# Minibinder variants against Pseudomonas RspD

The target is RspD, a type III secretion protein from Pseudomonas, or possibly one domain of it. Its site is largely helical, mixing tryptophans, leucines and alanines with arginines and bordered by loops.

Target sequence: MLHLVQASPPQRDRMLTLIGSVCQPVRDHLLEEDEYLWCQRLAKALPADSRVLNTDDPLQYLRAWVEPAVWQRLRLGFANKRVVDLERYSNLPDRHGRLDTLWRAVIWRATAITNDHAWP

Starting minibinder, 68 residues: SSKKAKKVIKRAEKLKKMLSGSDEAEIIFKEVERLIKEYKLSEKELKEVDKYLYDQFVEEIKEINAQN

The structures and binding effects described here, however plausible, are computed rather than measured. Each mutant is compared with the baseline, the best design so far, and its edits are kept only where stated. Edited residues belong to the binder, and the residues they touch to the target.

## Isoleucine 61 to tryptophan

Ile61, in the binder's third helix, sits against target Ala45, Leu46, Arg98, Thr101 and Leu102. With tryptophan there, predicted affinity falls. The mutant cannot be placed reliably on the target, possibly because the indole is too large for this pocket.

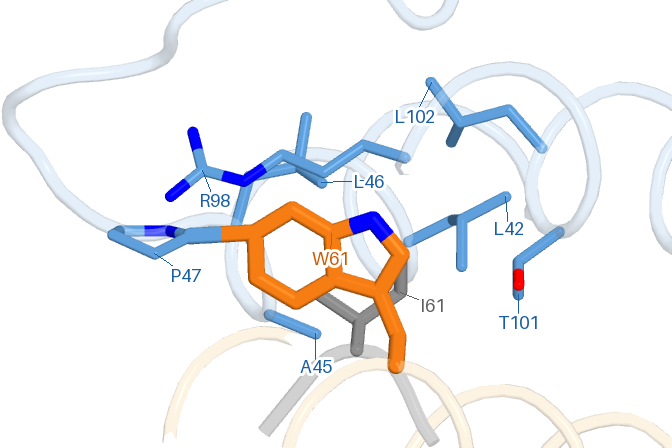
Isoleucine 61 (gray) to tryptophan (orange), with target residues including Ala45, Leu46 and Leu102 in blue. In every panel, a dashed line is a polar contact in that particular model; the text goes by what most predictions agree on, which may be fewer bonds.

## Isoleucine 61 to serine

Serine puts a small, polar side chain in the same pocket. This edit is expected to hurt. No dependable bound structure emerges, but serine probably leaves the nonpolar space underfilled.

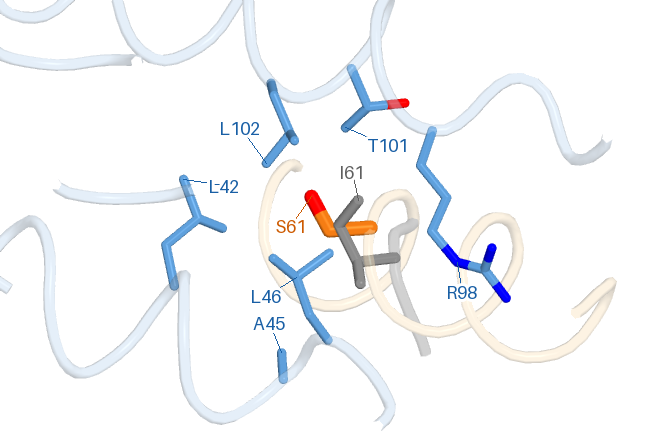
Isoleucine 61 to serine, overlaid on the baseline pose near target Leu46 and Leu102.

## Aspartate 50 to isoleucine

Asp50, in helix 3, hydrogen-bonds to target Trp108. Predicted affinity decreases when isoleucine replaces it. The binding geometry is uncertain, though a hydrocarbon side chain cannot make that bond, which may explain the loss.

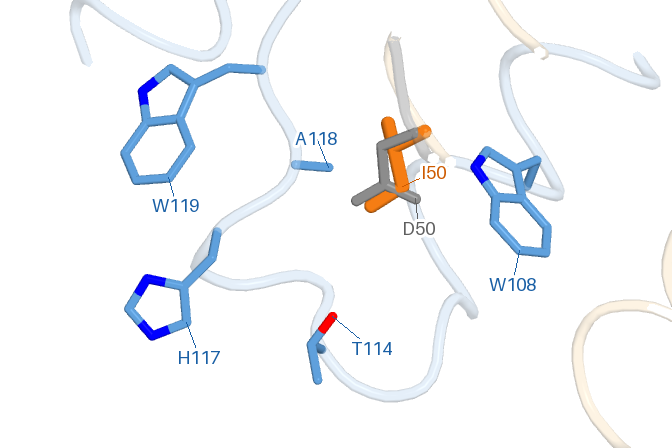
Aspartate 50 to isoleucine, overlaid on the baseline pose near target Trp108 and Thr114.

## Tyrosine 54 to arginine

Tyr54, in helix 3, rests against target Trp38 and Arg41 and hydrogen-bonds to the backbone of Trp38 and Leu42. Arginine is predicted to diminish binding greatly. Its contacts are unresolved, but it likely sacrifices aromatic packing while bringing positive charge close to Arg41.

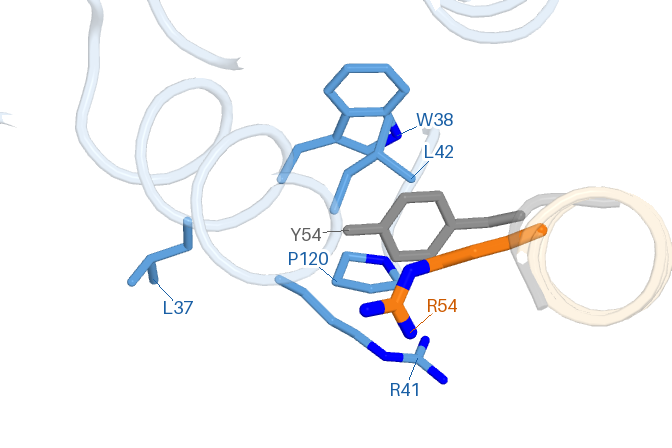
Tyrosine 54 to arginine, overlaid on the baseline pose near target Trp38, Arg41 and Leu42.

## Isoleucine 36 to threonine and leucine 53 to lysine

Ile36, in helix 2, touches target Ile113, while Leu53, in helix 3, touches Trp108. Changing them to threonine and lysine is computed to be unfavorable. No trustworthy pose results. Both edits make nonpolar contact residues more polar, and either could be responsible.

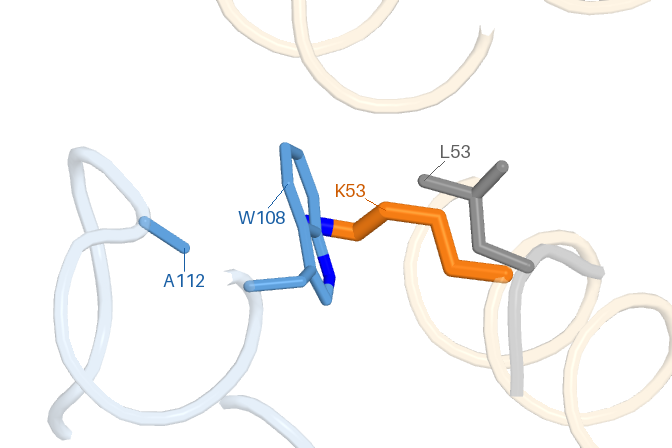
Leucine 53 to lysine, overlaid on the baseline pose near target Trp108 and Ala112.

## Isoleucine 61 to leucine

Leucine matches the size of Ile61 but branches farther from the backbone, in the pocket around target Leu46 and Leu102. Predicted affinity rises, and this mutant becomes the baseline.

Leu61 keeps the same partners. Elsewhere, binder Val58 meets target Arg41, and binder Glu26 loses its hydrogen bonds to the backbone of Met1 and Leu2. Given the tryptophan and serine results, the pocket seems to prefer a medium aliphatic side chain, with leucine's shape perhaps fitting better.

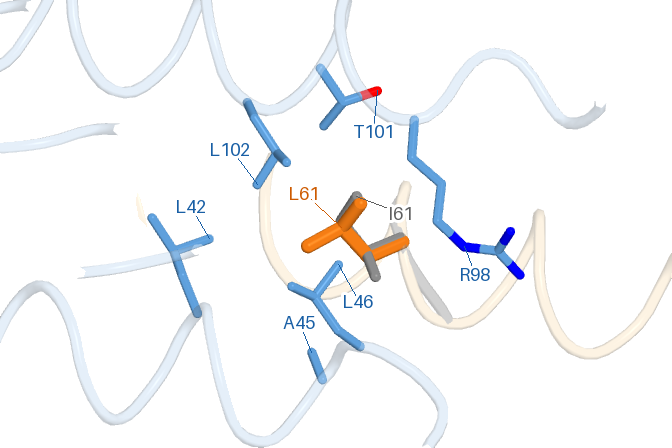
Isoleucine 61 to leucine among target Ala45, Leu46, Arg98, Thr101 and Leu102.

## Glutamate 43 to lysine

In the baseline, Glu43 of helix 3 only grazes target His117 and Trp119. Reversing its charge with lysine is expected to help, and the edit is kept. Lys43 makes no lasting contact, so direct interactions do not explain the gain. Longer-range attraction to target Asp116 is one possibility.

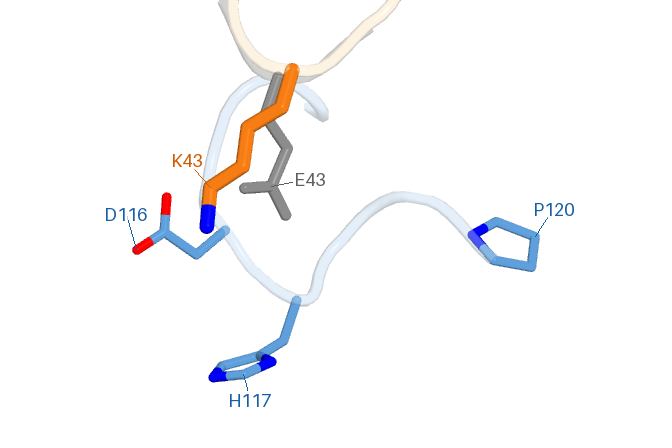
Glutamate 43 to lysine near target Asp116, His117 and Pro120.

## Phenylalanine 57 to leucine and glutamate 60 to aspartate

In helix 3, Phe57 lies against target Thr101, Arg104 and Ala105, while Glu60 hydrogen-bonds to Thr101 and forms a salt bridge with Arg104. With leucine and aspartate in their places, predicted affinity falls sharply. The complex cannot be modelled with confidence. Both smaller side chains may fall short of their partners, but their effects cannot be separated.

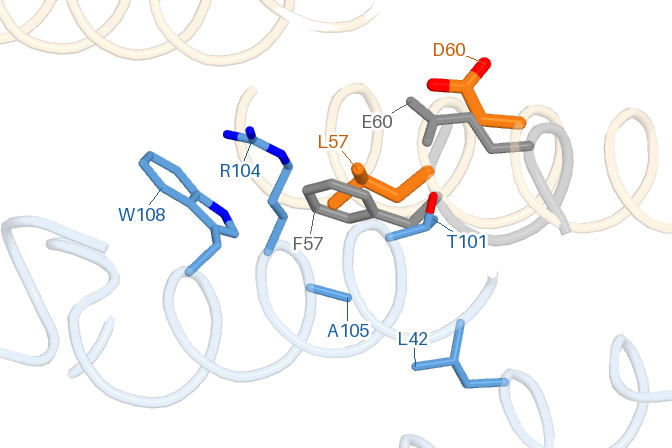
Phenylalanine 57 to leucine and glutamate 60 to aspartate near target Thr101, Arg104 and Ala105.

## Aspartate 50 to asparagine

Asp50 now hydrogen-bonds to target Trp108 and Thr114. Its neutral counterpart, asparagine, is predicted to boost binding and joins the baseline.

Asn50 retains the Trp108 bond, adds one to the backbone of Ala118 and touches Trp119, while binder Lys47 reaches Ala118. The amide can both donate and accept hydrogen bonds, which probably suits this spot better than aspartate or isoleucine.

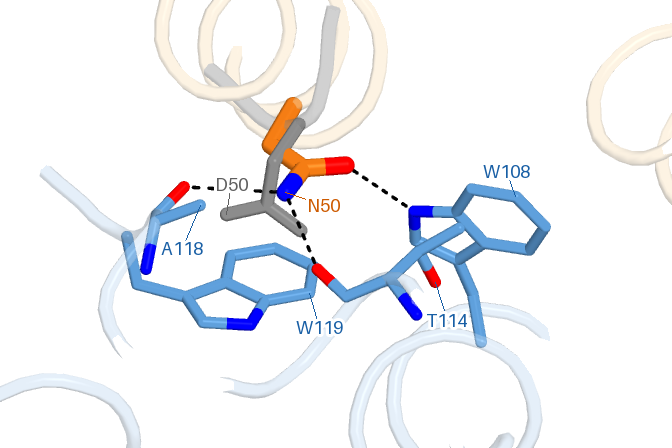
Aspartate 50 to asparagine among target Trp108, Thr114, Ala118 and Trp119.

## Lysine 43 to leucine

Lys43 now brushes target His117 and Ala118. Substituting leucine is computed to be strongly unfavorable. The mutant's placement is uncertain, and such light contacts do not explain so large a loss. The position may need a water-compatible side chain, preferably a positive one.

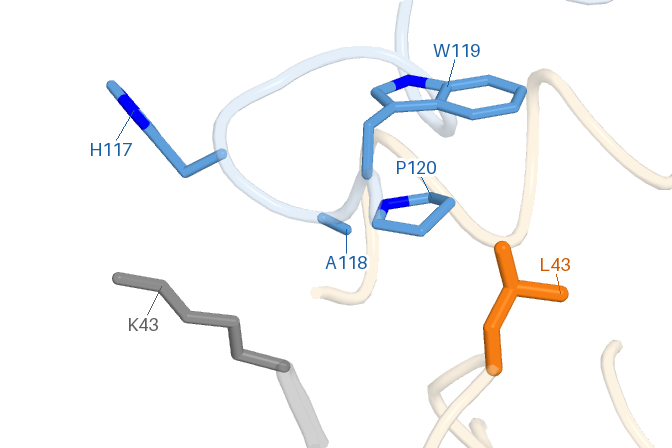
Lysine 43 to leucine, overlaid on the baseline pose near target His117 and Ala118.

## Glutamate 26 to leucine and glutamate 60 to leucine

Glu26, in helix 2, touches target Leu2 and His3, and Glu60 engages Thr101 and Arg104. When both become leucine, predicted affinity decreases steeply. Leu26 only skims Arg104, and Leu60 touches Thr101 without the hydrogen bond or salt bridge. Binder Asn50 also loses its bond to Trp108. The missing polar interactions are a likely cause, though this mutant isolates neither edit.

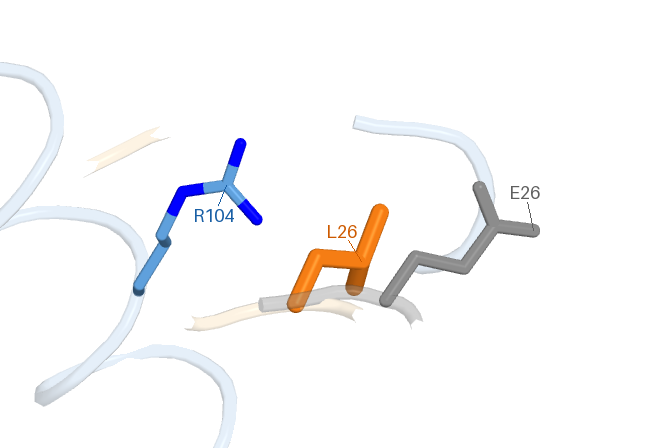
Glutamate 26 to leucine near target Arg104, with the baseline binder overlaid on the new pose.

## Asparagine 65 to valine

Asn65, late in helix 3, hydrogen-bonds to target Arg98 and the backbone of Ala45, and touches Pro47. Valine here is expected to hurt. It keeps only the Pro47 contact, suggesting that the hydrogen bonds matter.

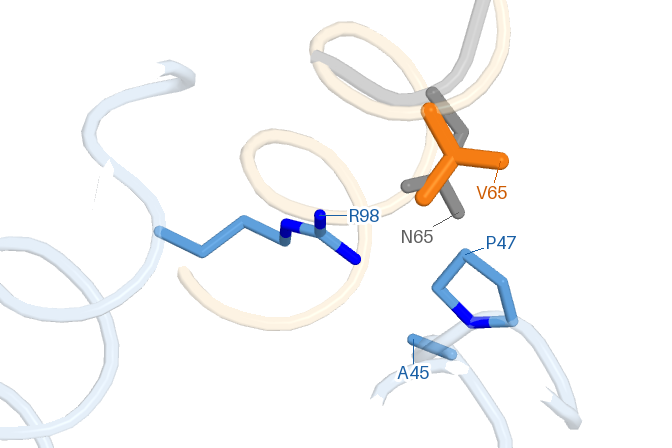
Asparagine 65 to valine beside target Ala45, Pro47 and Arg98.

## Glutamate 60 to leucine

Here leucine replaces only Glu60, the partner of target Thr101 and Arg104. Predicted affinity falls markedly. Leu60 still touches Thr101, but the hydrogen bond and salt bridge are gone, probably driving the loss, and some helix 2 contacts lapse. This edit could by itself account for the result with both leucines.

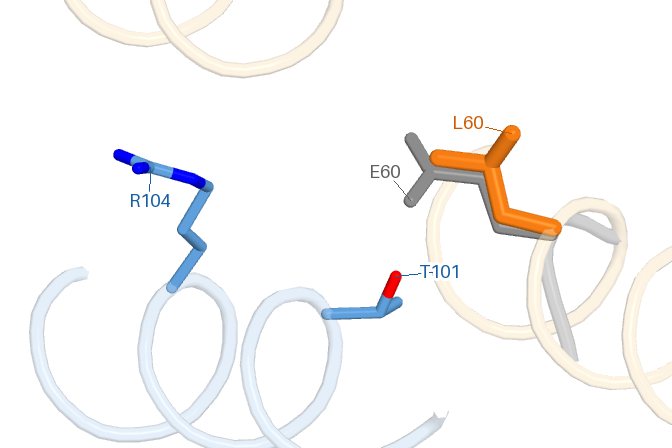
Glutamate 60 to leucine beside target Thr101 and Arg104.

## Tyrosine 54 to isoleucine

Tyr54 now nestles among target Trp38, Arg41, Leu42 and Pro120, bonding to the backbone of Trp38 and Leu42. Isoleucine is predicted to diminish binding. It preserves most of the packing but loses Pro120 and the hydrogen bonds, and binder Asn50 lets go of Trp108. As with arginine, the result suggests a need for tyrosine's combination of ring and hydroxyl.

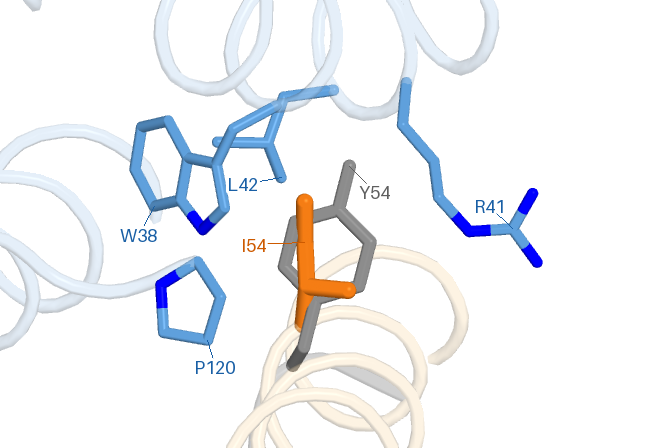
Tyrosine 54 to isoleucine among target Trp38, Arg41, Leu42 and Pro120.

## Glutamate 60 to alanine

Alanine trims Glu60, which bonds to target Thr101 and Arg104, to a methyl side chain. The edit is computed to be unfavorable. Ala60 scarcely reaches Thr101, again pointing to the value of the carboxylate. Why leucine costs more is unclear from the contacts.

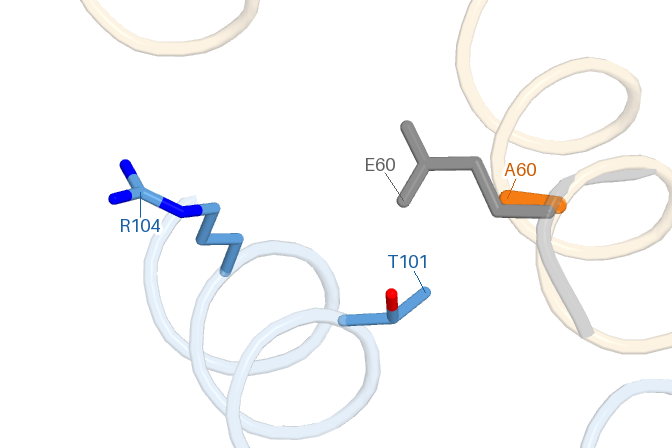
Glutamate 60 to alanine beside target Thr101 and Arg104.

## Lysine 30 to aspartate and leucine 53 to methionine

Lys30, in helix 2, has no persistent partner, while Leu53 leans on target Trp108. With aspartate and methionine in their places, predicted affinity increases, and both edits are kept.

Asp30 lightly touches target His3, and Met53 stays against Trp108. Binder Glu33 gains a hydrogen bond to His3 and contact with Ile113. Flexible, nonpolar methionine may fit the indole better, or aspartate may favor the approach to His3, but neither edit can be credited alone.

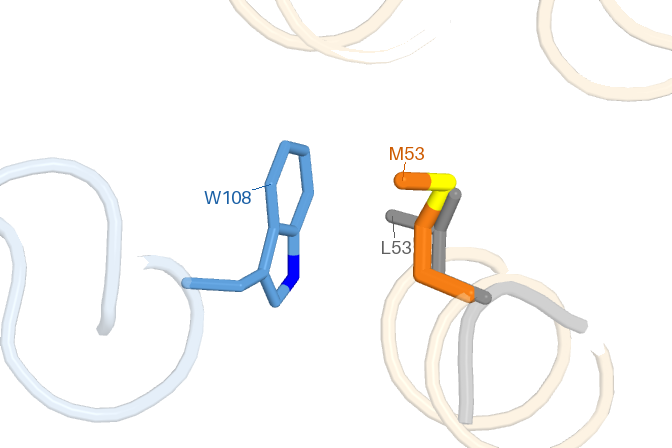
Leucine 53 to methionine beside target Trp108.

## The final design

The last mutant is the best overall, with predicted affinity far above that of the start. It carries Asp30, Lys43, Asn50, Met53 and Leu61.

Final sequence: SSKKAKKVIKRAEKLKKMLSGSDEAEIIFDEVERLIKEYKLSKKELKEVNKYMYDQFVEELKEINAQN

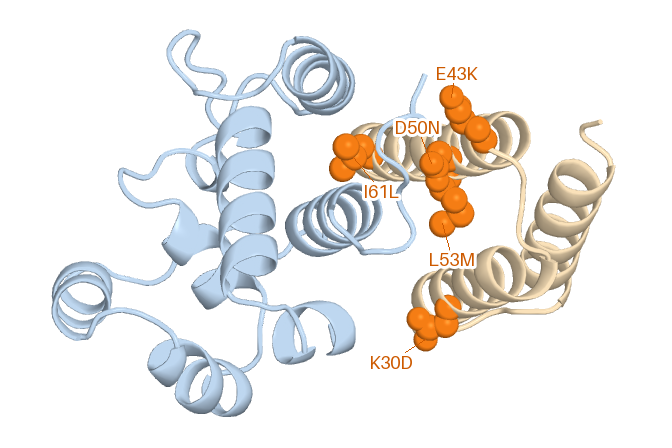
The final complex, with the target pale blue, the binder pale orange and side chains that differ from the start as orange spheres.

## What RspD wants from a binder

The predictions favor an interface carried mainly by binder helix 3. They prefer leucine at position 61, in the pocket around target Leu46 and Leu102. Target Trp108 is covered by nonpolar binder residues Phe29, Val32, Ile36, Met53 and Phe57, although none of these positions is tested alone.

Around this packing, the predictions favor specific polar groups on the binder: Tyr54 for the backbone of target Trp38 and Leu42, Glu60 for Thr101 and Arg104, Asn50 for Trp108 and Ala118, and Asn65 for Ala45 and Arg98. Lysine is preferred at peripheral position 43.

They disfavor very bulky or small polar residues at binder position 61, arginine at 54, and aliphatic replacements at 43, 50, 54, 60 or 65.